# A Histidine-Rich Groove: Reading a Designed Interface One Mutation at a Time

One histidine anchors this site. It lies in a loop of the target, followed directly by an arginine and a methionine, and two strands and the tail of the binder all reach it. An imidazole ring can pack against nonpolar groups and can also hydrogen-bond, so it accepts more than one kind of partner. The target is 6-carboxy-5,6,7,8-tetrahydropterin synthase from Acidobacteriota, and the binder is a small single-chain protein.

Target sequence: MAVSLERVYRFSAGHLYRRPEWSDAENERQFGRCSWPPGHGHNYRLTVTVGGAVDGRTGFVVDLALLDRLVRERVVERLDHRMLQEAIPEFRADGGGKIPSGENLALWIRDELRDHLPPGVRLLAIRVGEDDDLAATWVREAGEPE

Starting binder sequence: MRRRDRRALAKLDEVLRRNRRRIREVFVMRQEELPRYRLVMVDFYDPDEHEDFHFYDVDLDELRRVAERNGLELED

Predicted structure:
């Protein structure tokens, strides 16, 4: 591993944080306004960090067009203009009901991308920013295989 | 149309009028569970800015007319 590359993607999506087994008061206490149906919209800033050797012929770590197509098709186009708790199976009530937090979204995006990168290219980090003042980041642990 | 929806529509119209040239897009968030409820998002060219508008029972055509009146296309 020698060089990392960051690429930023943007999409606008809504989320609702709600546990059906909790009272309205408990949902409001835990999640505040994020618990108000049908939710709120945010501008998401997705930073995808990949790593690999610089190809001696091209000078590239990864074909950017291929990376962009992967991320747009598997993530951005599926979520843009959508409510996250409806668009992502794991966030649906009948799919386990994970809260569509930035943390859970970063982990979901990691799982959507990690096994689809070209050989020799590793996923190093996923950063999900909500507007300009909040972000959640998954970072590949040091010493992990590959 | 409910009184709060009329107020929200008037506020949407005002925001679109005042900020027309700063607006990148305006759209209705897609929802499966509450088809009459409209979450309308106004996105500015500054990616750190947006406005949300909540409508509980409004026709999509009414929202389109407000956008068109201000020179914008409502995406849905």
């Amino acid at each position: 591993m020698a060089v990392s590359l960051e690429r930023v993607y943007r999409f606008s999506a809504g989320h609702l944080y709600r546990r059906p087994e909790w009272s309205d008061a408990e949902n409001e206490r835990q999640f505040g306004r994020c618990s108000w149906p049908p939710g709120h919209g945010h501008n998401y800033r997705l930073t995808v960090t990949v790593g690999g050797a610089v190809d001696g012929r091209t000078g590239f770590v990864v074909d950017l067009a291929l990376l962009d197509r992967l991320v747009r098709e598997r993530v951005v186009e599926r979520l843009d203009h959508r409510m996250l708790q409806e668009a992502i199976p794991e966030f649906r009530a009948d799919g386990g009901g994970k809260i569509p937090s930035g943390e859970n979204l970063a982990l979901w995006i990691r799982d959507e991308l990690r096994d689809h990168l070209p050989p020799g290219v590793r996923l190093l980090a996923i950063r999900v920013g909500e507007d300009d003042d909040l972000a959640a980041t998954w970072v590949r642990e040091a010493g992990e295989p590959e | 149309m409910r009184r709060r929806d009329r107020r929200a529509l008037a506020k949407l119209d005002e925001v679109l009028r005042r900020n027309r040239r700063r607006i990148r897009e305006v759209f209705v968030m897609r929802q499966e569970e509450l088809p009459r409820y409209r979450l309308v998002m106004v996105d500015f060219y500054d990616p750190d800015e947006h406005e949300d508008f909540h409508f509980y029972d409004v026709d999509l055509d009414e929202l389109r007319r407000v956008a068109e009146r201000n020179g914008l296309e409502l995406e849905d």

The histidine is the target's His81. Near it lie Arg82 and Met83, the strand residues Ser12, Ala13 and Gly14, and a second strand running from His40 through Gly41 and His42 to Asn43. Pro37, Pro38 and Gly39 lead into that second strand. Acidic residues sit at the edges: Glu86 on one side, Asp131 and Asp132 on the other.

The binder meets this surface with three strands. On strand 1, Glu25 hydrogen-bonds to His81, Phe27 packs on Ser12 and His81, and Met29 covers Ala13, Gly14, His81, Arg82 and Met83. On strand 2, Leu39 packs on His40 and Met83, while Met41 lies against Ser12, Gly41, His42 and Asn43. Strand 3 is more polar, and its Asp52 hydrogen-bonds to the backbone of Gly41. In the loop after strand 1, Glu32 forms a salt bridge with Arg92.

Every structure and every ranking here is computed; no laboratory measurement of binding supports them, and whether any of these designs truly binds is unknown. Each mutant is compared with the running best, which at first is the starting design.

## The acidic edge at Asp132

The first mutant carries Asp48→Gln, in the loop before strand 3. The predicted effect is neutral, and the running best stays as it is. Asp48 rests against the target's Asp132, placing two negative charges close together. Gln48 keeps the packing and removes the like-charge contact. That relief appears to be worth little here, perhaps because the contact is at the margin of the interface.

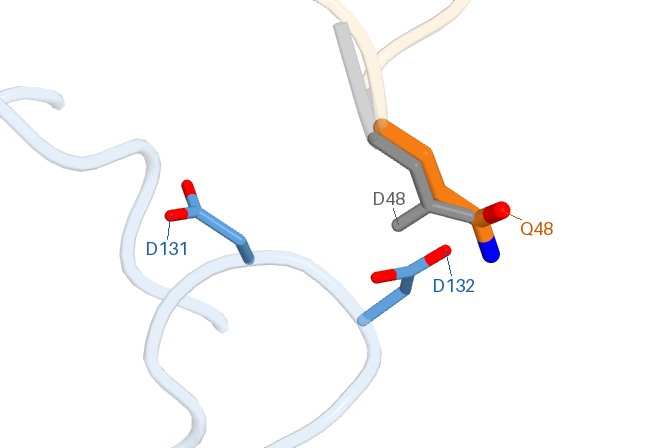
Asp48→Gln, with the old side chain in gray, the new one in orange and the target's Asp131 and Asp132 in blue. These views use one predicted model apiece and draw its polar contacts as dashes; the description keeps to bonds found in a majority of the models.

## The nonpolar core of strands 1 and 2

The next mutant combines Glu25→Leu and Phe27→Arg on strand 1 with Leu39→Met on strand 2. It underperforms the running best in silico by a wide margin and is set aside. The original residues supply a hydrogen bond to His81, packing on Ser12 and His81, and packing on His40 and Met83. For the mutant, the model finds no arrangement it can trust, so no replacement contacts can be read. Exchanging an aromatic ring for a charged arginine is a plausible cost, but the three mutations came together and the blame cannot be divided.

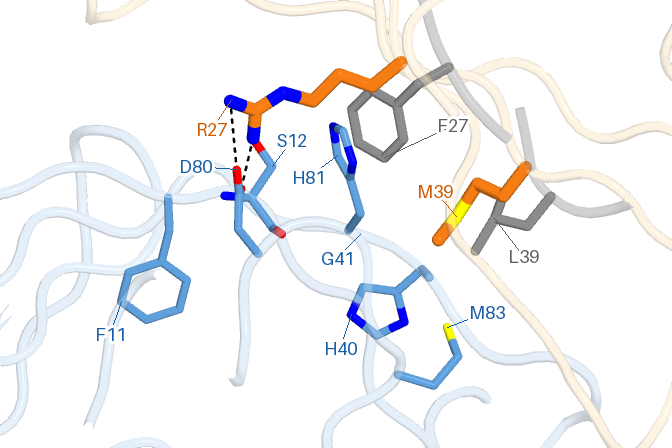
Leu39→Met and Phe27→Arg, shown with the target's Phe11, Ser12, His40, Gly41, Asp80, His81 and Met83.

Another triple mutant brings Met29→Val, Gln31→Met and Met41→Ile. The predicted effect is strongly negative, so the starting design remains the running best. Met29 and Met41 are the binder's broadest nonpolar contacts, and Gln31 packs on Met83. Again the predicted placement is too uncertain to interpret. Valine is smaller than methionine and may fill less of the space near His81, though nothing here separates its effect from the other two.

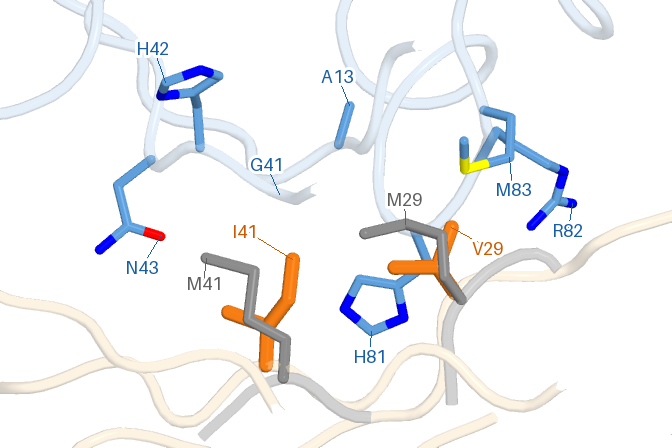
Met29→Val and Met41→Ile, beside the target's Ala13, Gly41, His42, Asn43, His81, Arg82 and Met83.

A single mutation, Leu39→Gly, tests the middle of strand 2. This mutant underperforms in silico, plainly though not drastically, and is not kept. Leu39 packs on His40 and Met83; Gly39 of the binder has no side chain to do so and holds no lasting contact with the target. Met29 also loses its packing on Ala13, Gly14 and Arg82. New packing of Gln31 on Glu86 and of Tyr56 on Pro38 does not make up the difference. The likely reason is the lost nonpolar bulk.

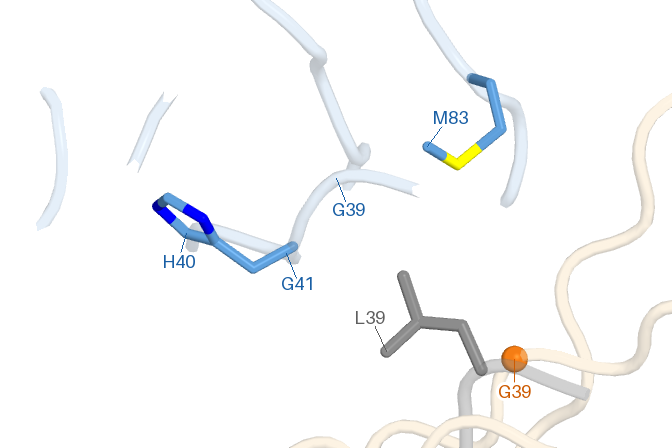
Leu39→Gly, with the target's Gly39, His40, Gly41 and Met83.

## Strand 3 beside Gly41

Asp52→Leu places a nonpolar side chain on strand 3. In silico it neither outperforms nor underperforms the running best, which is retained. Asp52 hydrogen-bonds to the backbone of Gly41; Leu52 gives that up and packs on His40 and Gly41 instead. Leu39 gains packing on Pro38, but Met29 loses Arg82, Met41 loses Gly41, and His50 loses a hydrogen bond to Asp131. Packing gained and polar contacts lost may roughly cancel.

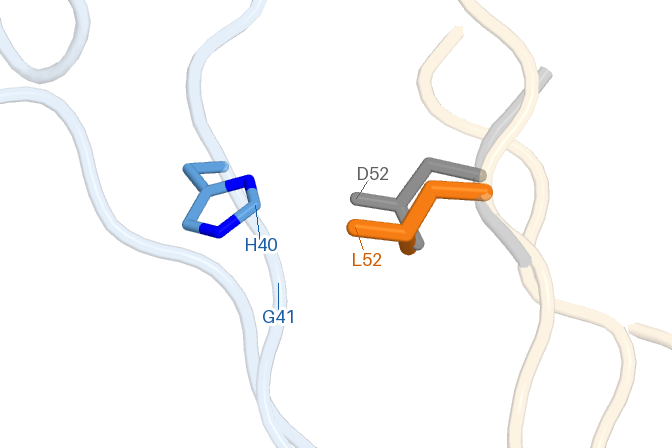
Asp52→Leu, facing the target's His40 and Gly41.

## Charge in the nonpolar core

Met29→Glu puts a negative charge in the middle of strand 1. The predicted effect is negative, and severely so; the mutation is dropped. Met29 spans Ala13, Gly14, His81, Arg82 and Met83, a largely nonpolar contact. With Glu29, the binder's position is no longer predicted with confidence. The probable reason is that a charged side chain suits this packed spot poorly, even with Arg82 nearby.

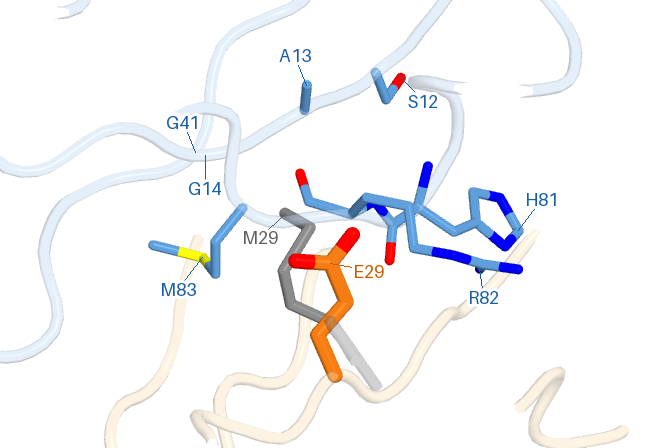
Met29→Glu, with the mutant laid onto the earlier design's pose, near the target's Ser12, Ala13, Gly14, Gly41, His81, Arg82 and Met83.

On strand 2, Leu39→Lys makes a similar test with a positive charge. It falls far below the running best in silico, and the starting design is still the one to beat. The leucine's packing on His40 and Met83 is replaced by no contact that can be read reliably. Since glycine at this position is predicted to do less damage, lysine's charge may cost more than the missing bulk alone.

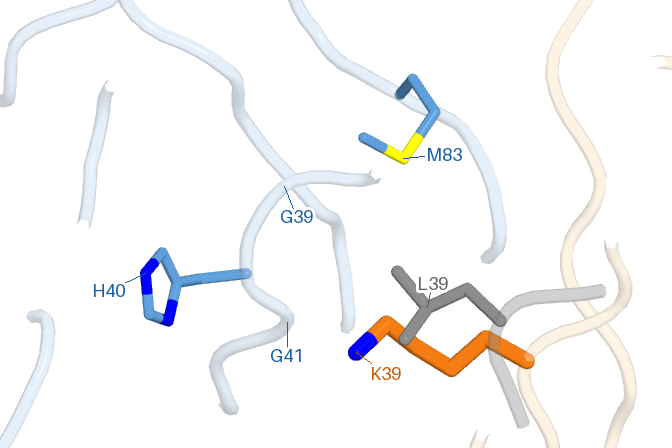
Leu39→Lys, beside the target's Gly39, His40, Gly41 and Met83.

## The start of strand 2 and the binder's tail

Arg38→Lys exchanges one positive side chain for another at the start of strand 2. This mutant outperforms the running best in silico and takes its place. Arg38 has no lasting contact with the target, and Lys38 at most grazes Pro38. Elsewhere, the backbone hydrogen bond between Arg30 and His81 disappears. These contacts do not explain the predicted gain, which is best treated as an observation without a known cause.

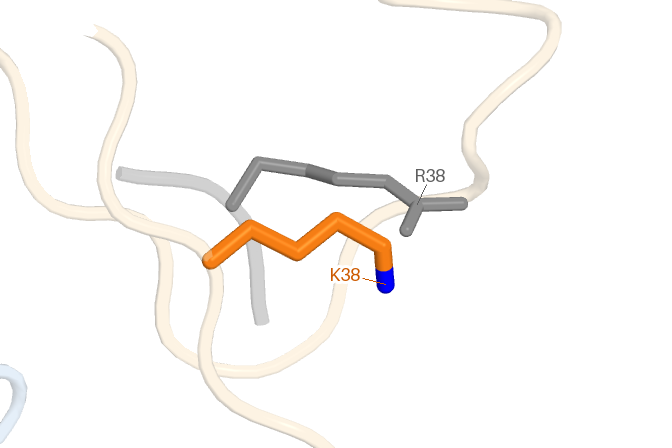
Arg38→Lys, where no target residue is close enough to be drawn.

With Lys38 in place, Glu75→Ile alters the binder's C-terminal tail. The predicted effect is positive, and Ile75 is carried forward. Both side chains pack on His81, so the partner stays the same while the chemistry changes from charged to nonpolar. Gln31 gains a hydrogen bond to Gln85, and Glu32 no longer lies close to the like-charged Glu86. A nonpolar side chain probably suits packing against the histidine ring better.

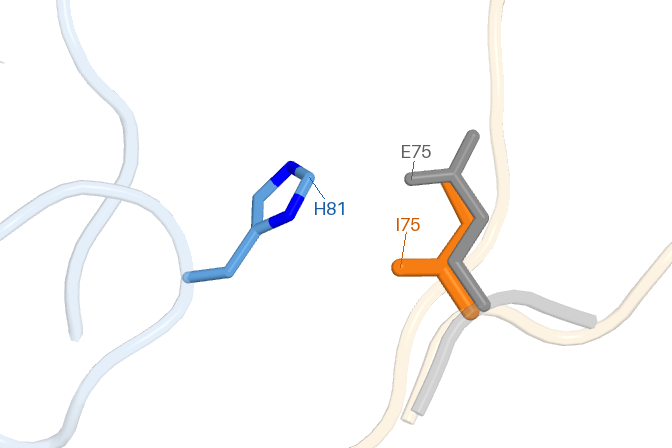
Glu75→Ile, packing on the target's His81.

## The loop facing Gln85 and Glu86

Gln31→Arg sits in the loop after strand 1. The mutant underperforms in silico, and the running best keeps its glutamine. Gln31 packs on Met83 and Glu86 and hydrogen-bonds to Gln85 and to the backbone of Pro38. Arg31 keeps the packing but loses both hydrogen bonds. Asp43 of the binder gains one to the target's Asn43, while Glu32 again lies close to Glu86. The lost polar contacts offer a reasonable explanation, and arginine's positive charge does not compensate, despite acidic Glu86 nearby.

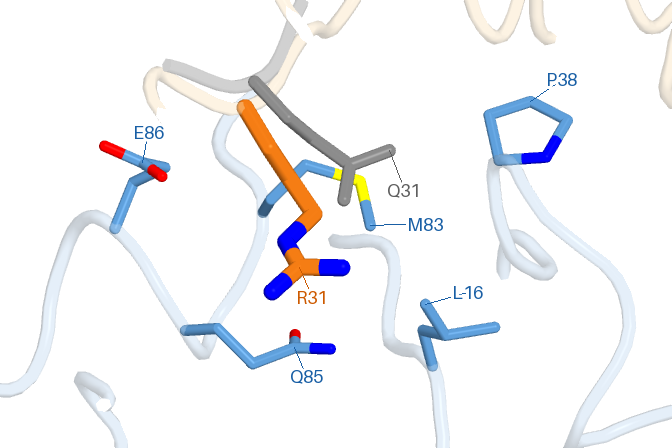
Gln31→Arg, among the target's Leu16, Pro38, Met83, Gln85 and Glu86.

## Strand 3, from its far side to His40

Phe55→Met changes a residue near the end of strand 3 that does not touch the target. The predicted effect is nonetheless negative, and phenylalanine stays. Neither side chain makes a lasting contact with the target. Around them, Gln31 loses its hydrogen bond to Gln85 and His50 loses one to the backbone of Gly41, while Gln31 packs on Pro38 and Glu32 on Glu86. Direct contacts cannot account for the result; the aromatic ring may matter within the binder itself.

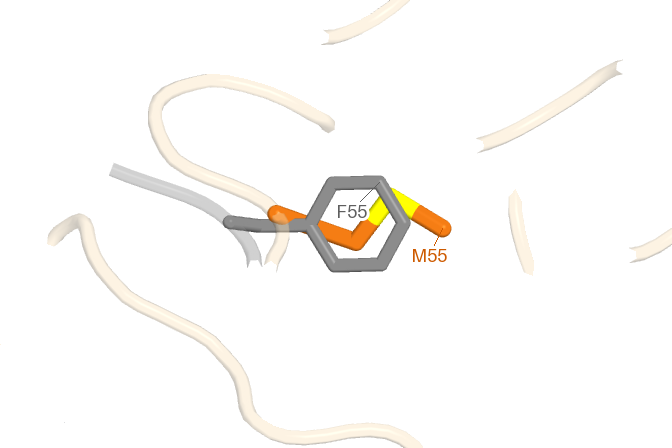
Phe55→Met, with no target residue close enough to be drawn.

Asp48→Asn returns to the acidic edge. The predicted effect is neutral, so Asp48 remains. Asn48 carries no charge to sit against Asp132, but it only brushes that residue where the aspartate packs on it. His50 also loses its hydrogen bond to Asp131. Any benefit from removing the like charge may be offset by these weaker contacts.

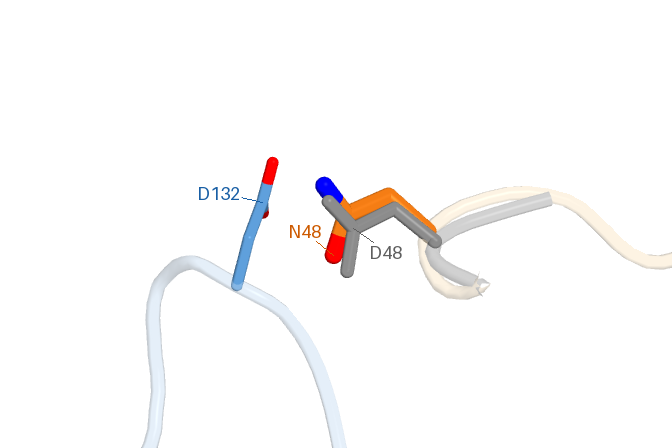
Asp48→Asn, near the target's Asp132.

Asp52→Glu keeps the negative charge on strand 3 and lengthens the side chain. It outperforms the running best in silico and becomes part of it. Asp52 hydrogen-bonds to the backbone of Gly41; Glu52 preserves that bond, adds another to His40 and packs on His40 as well. There are costs: Met41 loses packing on Ser12, Asp48 loses packing on Asp132, and Glu32 both packs on Glu86 and sits close to its like charge. The longer acid's reach to His40 is the likely advantage.

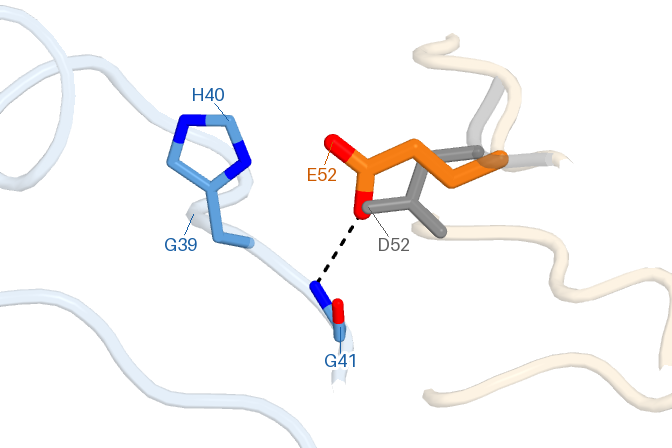
Asp52→Glu, reaching toward the target's Gly39, His40 and Gly41.

## Polar partners around Ser12, Asn43 and Gly39

A triple mutant joins Glu33→Ala in the loop after strand 1, Asp43→Asn on strand 2 and His54→Gln on strand 3. Together they outperform the running best in silico, and all three are carried forward. Ala33 keeps the hydrogen bond that residue 33 makes through its backbone to Glu86. The binder's Asn43 keeps the bond to Ser12 and adds one to the target's Asn43. Gln54 retains both its predecessor's packing on Pro38 and its hydrogen bond to the backbone of Gly39.

Nearby, Met41 regains Ser12 and Tyr56 packs on Pro38, while Glu32 loses packing on Glu86 and Pro47 loses a backbone hydrogen bond to Asn43. The extra bond from Asn43 may help, but the gain belongs to the set, not to any one member.

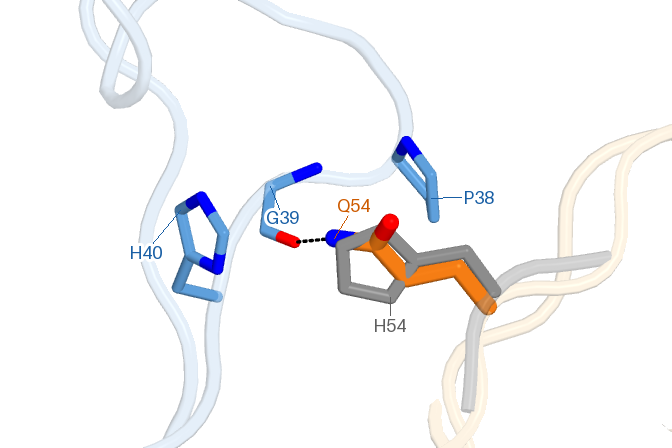
His54→Gln, with the target's Pro38, Gly39 and His40.

## The outer positions of strand 3

Glu49→Lys reverses a charge at the start of strand 3. The predicted effect is neutral, and Glu49 stays. Either side chain makes only a fleeting contact with Asn43. With so little interaction at stake, the sign of the charge seems to matter little.

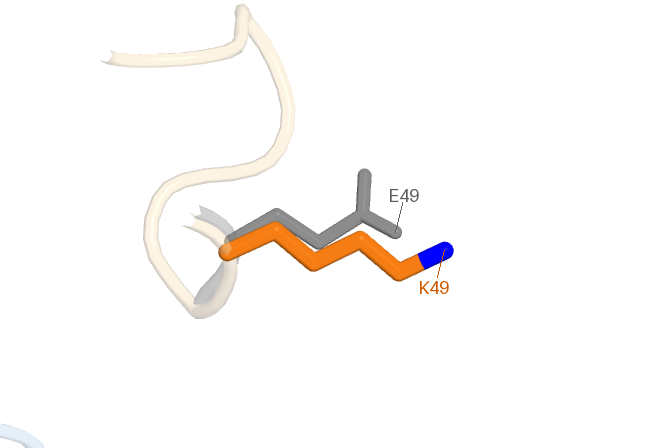
Glu49→Lys, where no target residue is close enough to be drawn.

His50→Phe, next along the strand, brings in a larger, nonpolar ring. It performs on a par with the running best in silico, so the histidine is retained. His50 lightly touches Gly41, Asn43 and Asp131, whereas Phe50 packs on Gly41 alone. The firmer packing may simply balance the loss of lighter contacts.

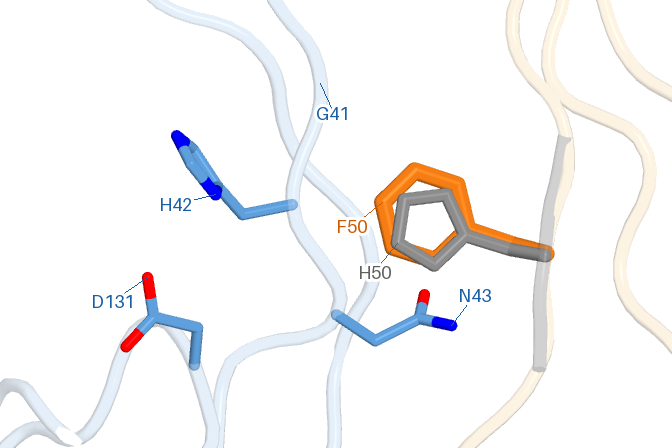
His50→Phe, beside the target's Gly41, His42, Asn43 and Asp131.

Gln54→Trp tests a large aromatic side chain beside Pro38. The predicted result is level with the running best, and Gln54 remains. Trp54 still packs on Pro38 but loses the hydrogen bond to the backbone of Gly39. Gln31 also loses its hydrogen bonds to Gln85 and the backbone of Pro38, along with its packing on Glu86. Arg30 regains its backbone bond with His81 and packs on Arg82, though two positive charges now lie close together. Aromatic bulk appears to offer no net advantage over glutamine's polar contact.

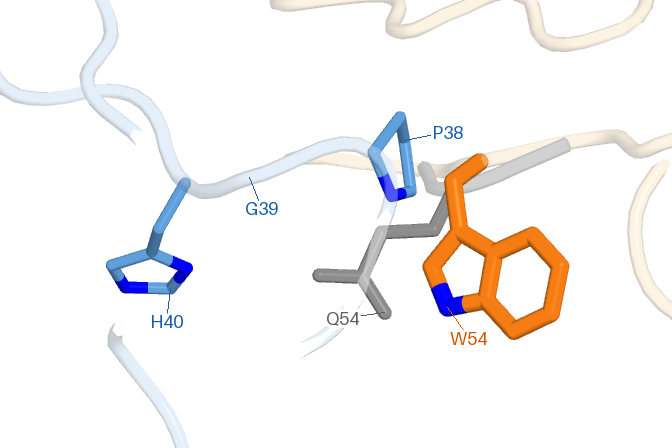
Gln54→Trp, against the target's Pro38, Gly39 and His40.

## The finished interface and its lessons

The overall best is the design carrying Arg38→Lys, Glu75→Ile, Asp52→Glu, Glu33→Ala, Asp43→Asn and His54→Gln. It is predicted to be far better than the starting design, and its modelled interface is confident.

Final binder sequence: MRRRDRRALAKLDEVLRRNRRRIREVFVMRQEALPRYKLVMVNFYDPDEHEEFQFYDVDLDELRRVAERNGLELID

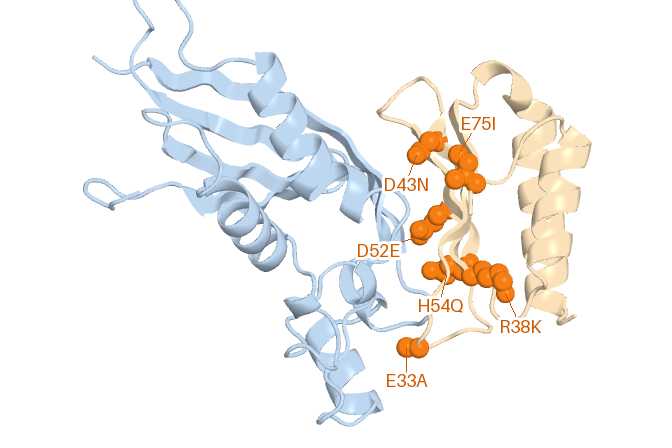
The whole final complex, with the target in pale blue, the binder in pale orange and the side chains that differ from the start as orange spheres.

What this target wants, as far as the predictions show, is a nonpolar center framed by well-placed polar groups. The center is carried by Met29, over Ala13, Gly14, His81, Arg82 and Met83, and by Leu39, over Pro38, His40 and Met83. The predictions favor nonpolar side chains with real bulk at both positions. They disfavor glutamate at 29, and glycine or, more strongly, lysine at 39. Phe27 and Met41 also pack in this region, but they were changed only in groups, so their individual importance is unproven. At the tail, isoleucine is favored over glutamate against His81.

Around this center, reach and hydrogen bonding matter. Position 52 favors glutamate, which can engage both His40 and the backbone of Gly41; leucine is predicted to be no better than the shorter aspartate. Position 31 favors glutamine over arginine, consistent with its bonds to Gln85 and the backbone of Pro38. Asn43 and Gln54 fit their polar surroundings, with support that comes mainly from a combined mutant.

The edges are more forgiving. Positions 48, 49 and 50 accept the tested changes with little predicted effect, so removing a like charge near Asp132 is not a dependable route to improvement. Positions 38 and 55 add a caution: both influence the prediction without a lasting contact to explain it. The predictions therefore favor preserving the nonpolar center, matching polar groups around His40, Pro38 and Gln85, and keeping Phe55 even though it does not touch the target.